Scientist: The target is a peptidase A2 domain-containing protein from Chloroflexota: MAVLTFTYDESFDPAMPVVELQLAALETGITSKTIKAMVDSGSDGSMMPIDALEEVGALSVGTAVMSGIWGNRQRVNIYYLSVRIGEHMIRGVRVAGIPTGMDALVGRNLLNQIVMTLNGPANSLEIPMDGLL

The starting nanobody, numbered sequentially along its chain, is: QVQLVESGGGSVQPGGSLRLSCVVSGYIFSIRAVGWFRQVPGKGLEWVSGIYLRPSLTYYADSVKGRFTISQDNAKNTVYLQMNSLKPEDTAMYYCAAATSYYITSNLKTYWGKGTQVTVSS

Co-folded model of the target and the binder:
């Protein structure tokens, strides 16, 4: 069985599990550049950079208000699209658009659709790929 | 461990200016945002201004917009608060705070300095 692996991001203390992914438009399959996203099972939702959302032609399906860390309120667009991790296509992922350059994040609305292993001693996140055999 | 040290406080007459500095040290690569807060005697803690470090985006409380400017010098790991047109109601203990996230997440950590006093009086 092939295993897709991602090294934790050591700019965090302790180091942060991450994945590399692409966004995909629901109907076209146009994919974005590769995005590094923090893996956060404590978050119910996912956040992606606006430039990648525009690259795939994603359309906003609504808005929400997010509080920044200082309580400053920000209106953000909400998008509904697919996410590719390796050969996995995860459909129906709701994401908030965040400014380009901020840390992308995948929460439980994506993570609950995959099997992954956090291998802390190896600083590695591991995702089994479909074997089909 | 992250440490923050504020400086630049002092006494000034109304209409005067001060520049506060916040030097961030230790495990600084995890820091995503720095903000300034103040505590006026007899009142609670009030947010003043904040900066996201990458990309550099700045935010201000309505009470200081147009008078205060937050900035960063990445080579010195320092965030500044330029305070112009100071008023007696700006008198407070000013604290810098650093955060490991742009938004509230389960991985959020915050670090606080000890504060620097600003006094505006005639």
């Amino acid at each position: 069985m092939a295993v897709l692996t991602f090294t934790y991001d050591e700019s965090f203390d302790p180091a942060m599990p991450v994945v590399e992914l692409q966004l995909a438009a629901l109907e076209t399959g146009i994919t974005s550049k590769t995005i590094k996203a923090m893996v956060d099972s404590g978050s119910d939702g996912s956040m992606m950079p606006i430039d990648a959302l525009e690259e795939v032609g994603a359309l906003s399906v609504g808005t929400a208000v997010m509080s920044g860390i200082w309580g400053n309120r920000q209106r953000v667009n909400i998008y509904y699209l697919s996410v590719r991790i390796g050969e996995h296509m995860i459909r129906g992922v709701r994401v908030a658009g965040i400014p380009t350059g901020m840390d992308a994040l995948v929460g439980r609305n994506l993570l609950n659709q995959i099997v992954m292993t956090l291998n802390g001693p190896a600083n590695s996140l591991e995702i089994p790929m479909d074997g089909l055999l | 461990q992250v440490q923050l040290v504020e400086s630049g406080g002092g006494s000034v007459q109304p209409g005067g200016s001060l520049r506060l500095s916040c030097v961030v040290s230790g495990y600084i690569f995890s820091i995503r945002a720095v903000g300034w807060f103040r505590q006026v005697p007899g009142k609670g803690l009030e947010w003043v201004s904040g900066i996201y470090l990458r990309p550099s985006l700045t935010y201000y409380a309505d009470s200081v917009k147009g008078r205060f400017t937050i900035s960063q010098d990445n080579a010195k790991n320092t965030v500044y608060l330029q305070m112009n047109s100071l008023k007696p109601e700006d008198t407070a203990m000013y604290y810098c705070a650093a955060a490991t996230s742009y938004y509230i997440t389960s991985n959020l950590k915050t670090y606080w300095g000890k504060g620097t006093q600003v006094t505006v009086s005639s």

Colleague: All structures and binding effects here come from computational prediction, not laboratory measurement.

Scientist: Is editing the nanobody with R32Y/I104S/T105S/L108P, in CDR1 and CDR3, predicted to give the target a stronger partner?

Colleague: No, a weaker one is predicted. Neither design has a reliable placement on the target, so contacts can't explain why. The starting design remains the template, our best so far.

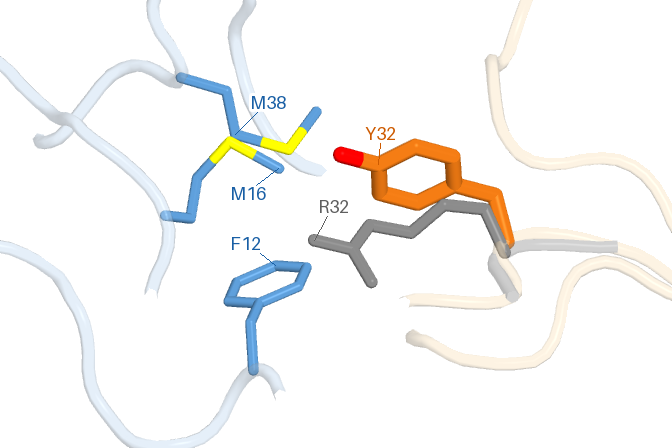
R32Y near target Phe12, Met16 and Met38, with the old side chain gray, the new one orange and target residues blue. Dashes in these pictures mark polar contacts in a single prediction; only those that persist from model to model count as bonds in the text.

Scientist: Would G35N/Y52R, in CDR1 and CDR2, be expected to bind more weakly or more strongly?

Colleague: Its modelled binding is weaker, again without a trustworthy pose. The template stays.

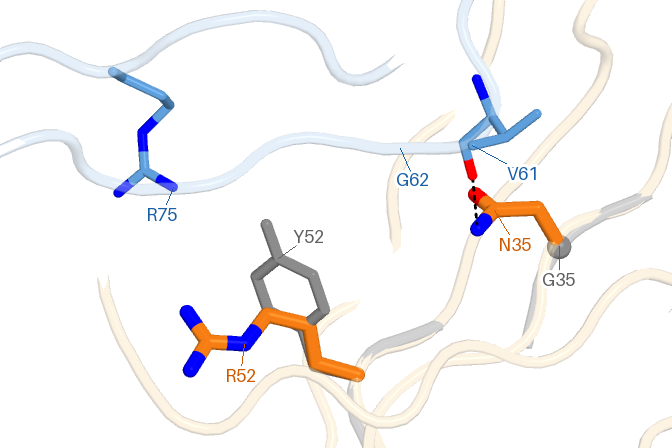
Y52R and G35N with target Val61, Gly62 and Arg75.

Scientist: What happens to computed binding with I51T/Y52D, both in CDR2?

Colleague: Predicted binding decreases, so both edits are dropped. Where the nanobody sits remains uncertain.

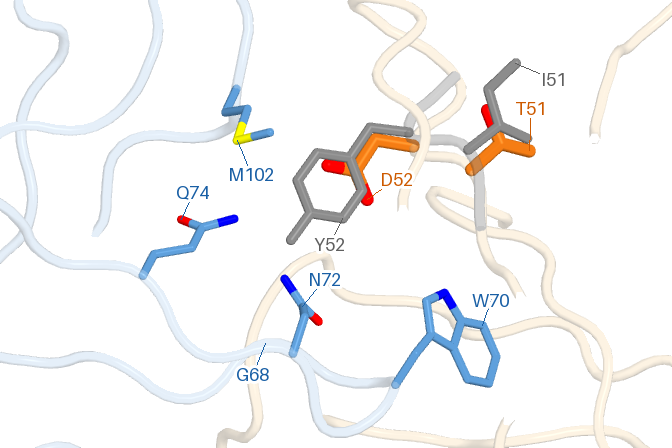
Y52D and I51T with target Trp70, Asn72 and Met102.

Scientist: Is V34I/Y52G/N107R, with an edit in each CDR, predicted to make a stronger partner?

Colleague: No, a weaker one is expected, still with no clear placement, and the template stands. These Tyr52 replacements all remove an aromatic ring from the binder, which may matter, but none comes alone.

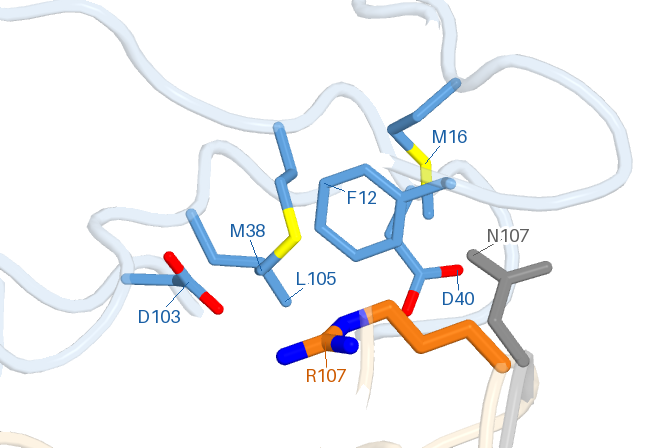
N107R with target Phe12, Met16, Asp40 and Asp103.

Scientist: With F29Y/I104V, in CDR1 and CDR3, would predicted binding be weaker or stronger?

Colleague: Probably neither; the predictions are roughly equal. These conservative edits leave the pose unresolved and aren't kept.

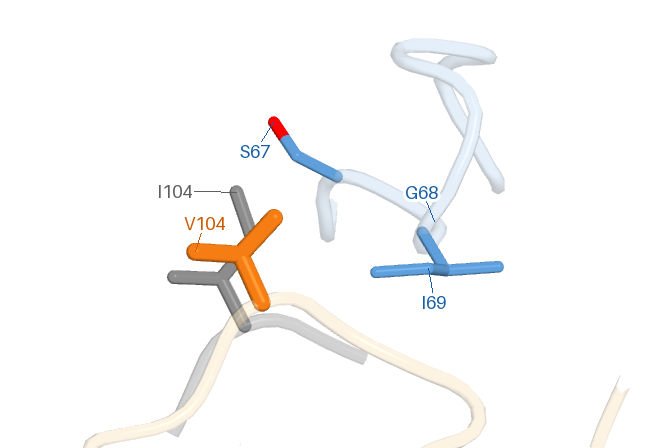
I104V with target Ser67, Gly68 and Ile69.

Scientist: What happens with A33G/I104L, in the same loops?

Colleague: Computed binding stays put, and so does the template. There are no dependable contacts to interpret.

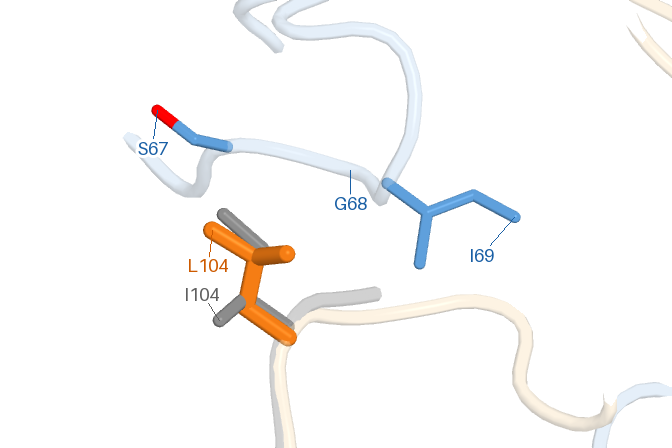
I104L with target Ser67, Gly68 and Ile69.

Scientist: Is F29L/S30Q/R54Y, in CDR1 and CDR2, expected to give the target a stronger partner?

Colleague: Yes, a stronger one is predicted, with a credible pose, and it becomes the template. Binder Leu29 rests against target Ser11, and binder Tyr54 against target Gly101. Binder Gln30 lies on target Phe12, makes a backbone-to-backbone hydrogen bond with Ser11 and bonds to the Asp13 backbone. Pairing with that loop's backbone may anchor CDR1, though no edit can be credited separately.

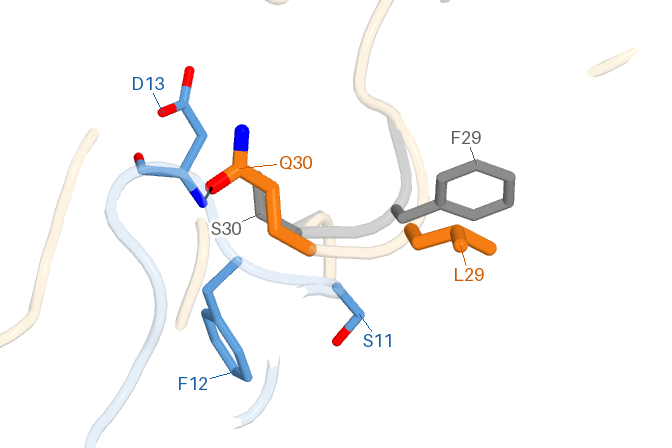
S30Q and F29L with target Ser11, Phe12 and Asp13.

Scientist: The next round is Y27F/Y52F/P55V/I104V. What do the old residues touch, and would the variant's predicted binding be weaker or stronger?

Colleague: Binder Tyr27 hydrogen-bonds to the target's Glu10 backbone and lies along Ser11, Phe12 and Asp13. Binder Tyr52 meets target Ile69, Trp70 and Met102, while Pro55 touches target Met102 and Ile104 target Ile69.

The variant's predicted binding is stronger, and it becomes the template. Binder Phe52 and Val104 keep their predecessors' partners, Phe27 keeps only target Asp13, and Val55 adds target Gly101 as Tyr54 loses it. The hydrophobic patch seems to need no hydroxyl at binder position 52, and valine may fit better at 55, but the effects are entangled.

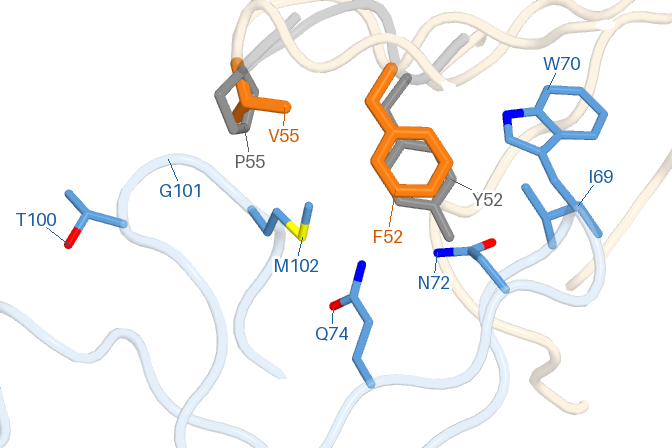
Y52F and P55V with target Ile69, Trp70, Gly101 and Met102.

Scientist: Consider A97F/Y102H/V104T in CDR3. Binder Ala97 grazes target Trp70, and Val104 touches target Ile69. Binder Tyr102 pairs its backbone with that of Ile69 and leans on target Met102. What happens?

Colleague: Predicted binding decreases sharply, so the template stays. The pose becomes unreliable. Histidine and threonine may be too polar for these greasy neighbours, or phenylalanine may fit poorly.

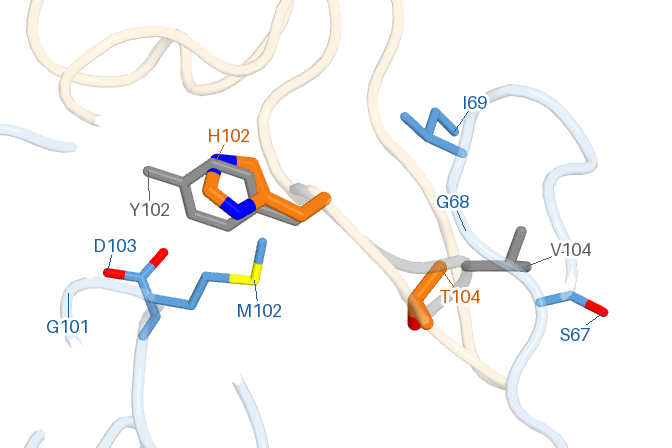
Y102H and V104T overlaid near target Gly68, Ile69 and Met102.

Scientist: In CDR2, Val55 covers target Gly101 and Met102, while Tyr59 touches target Asn72 and hydrogen-bonds to Gln74. Is V55G/Y59F expected to make a stronger partner?

Colleague: No, a far weaker one is predicted, and it's discarded. No convincing placement survives. Glycine removes a packing side chain and adds flexibility, while phenylalanine lacks the hydrogen-bonding hydroxyl. Either could be responsible.

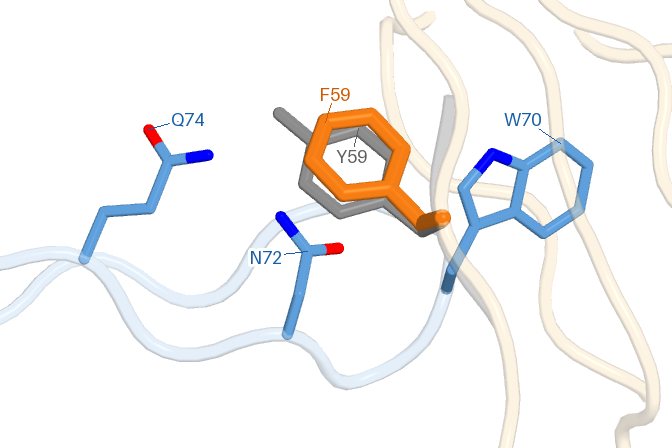
Y59F overlaid near target Trp70, Asn72 and Gln74.

Scientist: Now L29N/Q30E/L57N/Y103F. Binder Leu29 and Gln30 hold the target's Ser11 loop, and Leu57 brushes target Met102. Binder Tyr103 sits among target Met47, Met66, Gly68, Ile98 and Met102, hydrogen-bonding to Gln74. Is predicted binding weaker or stronger?

Colleague: Probably neither; modelled binding is roughly equal, and the template is unchanged. Binder Asn29 and Glu30 preserve the loop contacts, while Asn57 finds no lasting partner. Binder Phe103 loses the hydrogen bond but still meets the target's methionines and Ile98, suggesting that the ring matters more than the hydroxyl here.

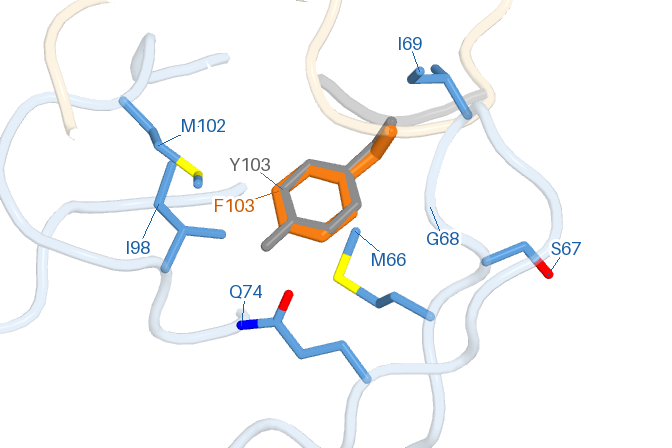
Y103F with target Met66, Gln74, Ile98 and Met102.

Scientist: What happens with L29Y/Y102G? Binder Leu29 touches target Ser11, and binder Tyr102 engages target Ile69 and Met102.

Colleague: Expected binding falls steeply, and neither edit is kept. The pose is no longer dependable. Glycine can still form backbone hydrogen bonds, so lost ring packing or a floppier CDR3 is plausible, though the bulkier binder Tyr29 could contribute.

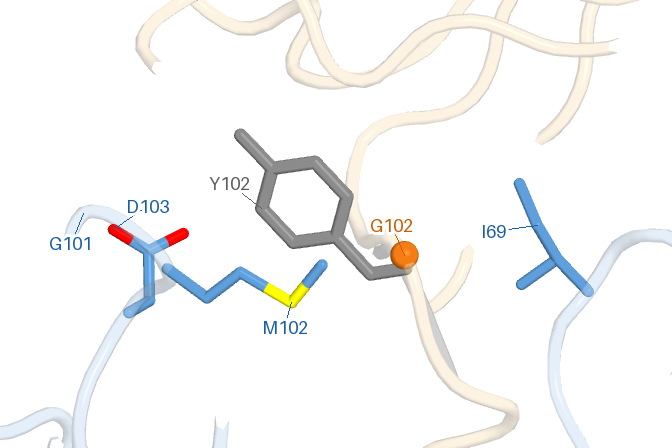
Y102G with target Ile69, Met102 and Asp103.

Scientist: Is Y59I/A97Y expected to make a stronger partner? Binder Tyr59 engages target Asn72 and Gln74, while binder Ala97 hardly reaches target Trp70.

Colleague: Yes, a far stronger one is predicted, and it becomes the template. Binder Ile59 and Tyr97 both press against target Trp70, and Tyr97 hydrogen-bonds to the target's Ile69 backbone. Binder Tyr102 loses its own bond to that backbone but gains contact with target Asp103, while binder Val104 adds target Ser67 and Gly68. Enclosing the large tryptophan ring probably helps, though the two edits' shares are unknown.

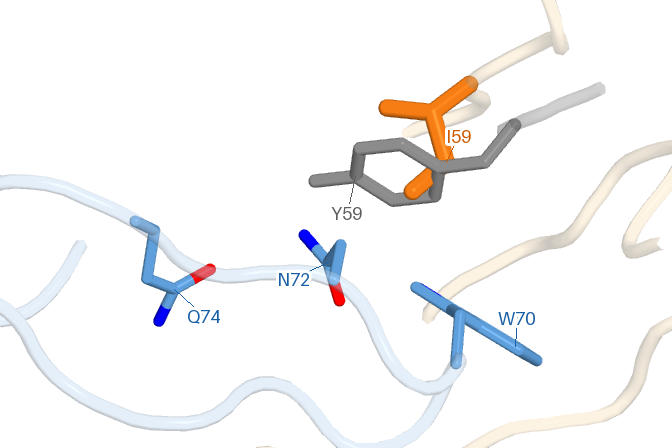
Y59I with target Trp70, Asn72 and Gln74.

Scientist: Binder Leu29 now only skims target Ser11. Binder Tyr103 nestles against target Met47, Met66 and Ile98 and bonds to the Asp103 backbone. Would modelled binding be weaker or stronger with L29F/Y103L?

Colleague: It is predicted to be much weaker, so the template holds. The nanobody sits differently, with Phe29 making no consistent contact and Leu103 touching target Ala64 and Met66. Leucine may lack the reach and flat face that suit the original site, and its side chain cannot hydrogen-bond, but its effect isn't isolated.

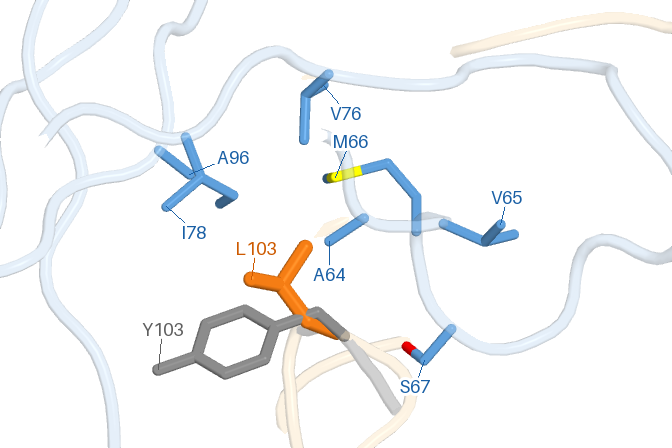
Y103L with target Ala64, Val65 and Met66.

Scientist: What happens with G50T/F52L/K109M? Binder Gly50 just reaches target Trp70, Phe52 covers target Ile69, Trp70 and Met102, and Lys109 hydrogen-bonds to the target's Asp13 backbone.

Colleague: Computed binding decreases greatly, and the edits are dropped. Without a reliable pose, the reasons are guesses: threonine may crowd the tryptophan, leucine gives up aromatic packing, and methionine lacks lysine's hydrogen-bonding amine.

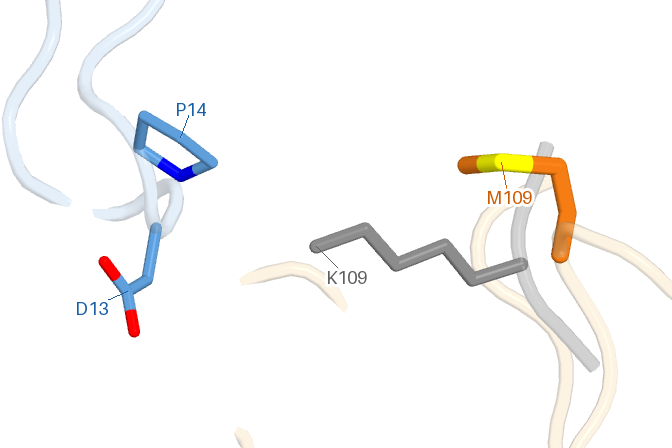
K109M overlaid near target Asp13 and Pro14.

Scientist: Which design is best overall?

Colleague: The one carrying Y27F/F29L/S30Q/Y52F/R54Y/P55V/Y59I/A97Y/I104V. It is predicted to bind far better than the start, with moderate confidence in its interface. Its sequence is: QVQLVESGGGSVQPGGSLRLSCVVSGFILQIRAVGWFRQVPGKGLEWVSGIFLYVSLTIYADSVKGRFTISQDNAKNTVYLQMNSLKPEDTAMYYCYAATSYYVTSNLKTYWGKGTQVTVSS

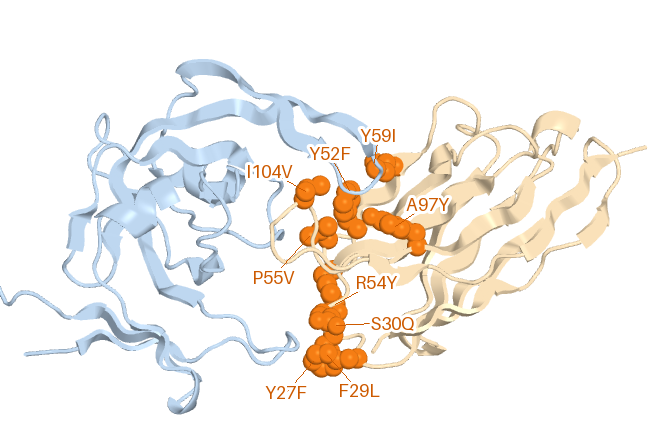
The final complex, with the target pale blue, the binder pale orange and side chains that differ from the start as orange spheres.

Scientist: So what does this target want from a binder?

Colleague: The predictions favor a hydrophobic enclosure for target Trp70, built from binder Phe52, Ile59 and Tyr97, alongside Ala33 and framework Phe37 and Trp47. They favor aromatic rings at binder 102 and 103 against the target's methionines, and compact nonpolar side chains at 55 and 104, facing target Met102 and Ile69 respectively.

Polar contacts surround that core. Binder Gln30 and Lys109 bond to the target's Asp13 backbone, Arg32 forms a salt bridge with target Asp103, and Ser106 bonds to target Asp40.

Since the edits come in groups, the warnings are tentative: avoid glycine at binder 55 or 102, nonaromatic residues at 52 or 103, and polar ones at 104.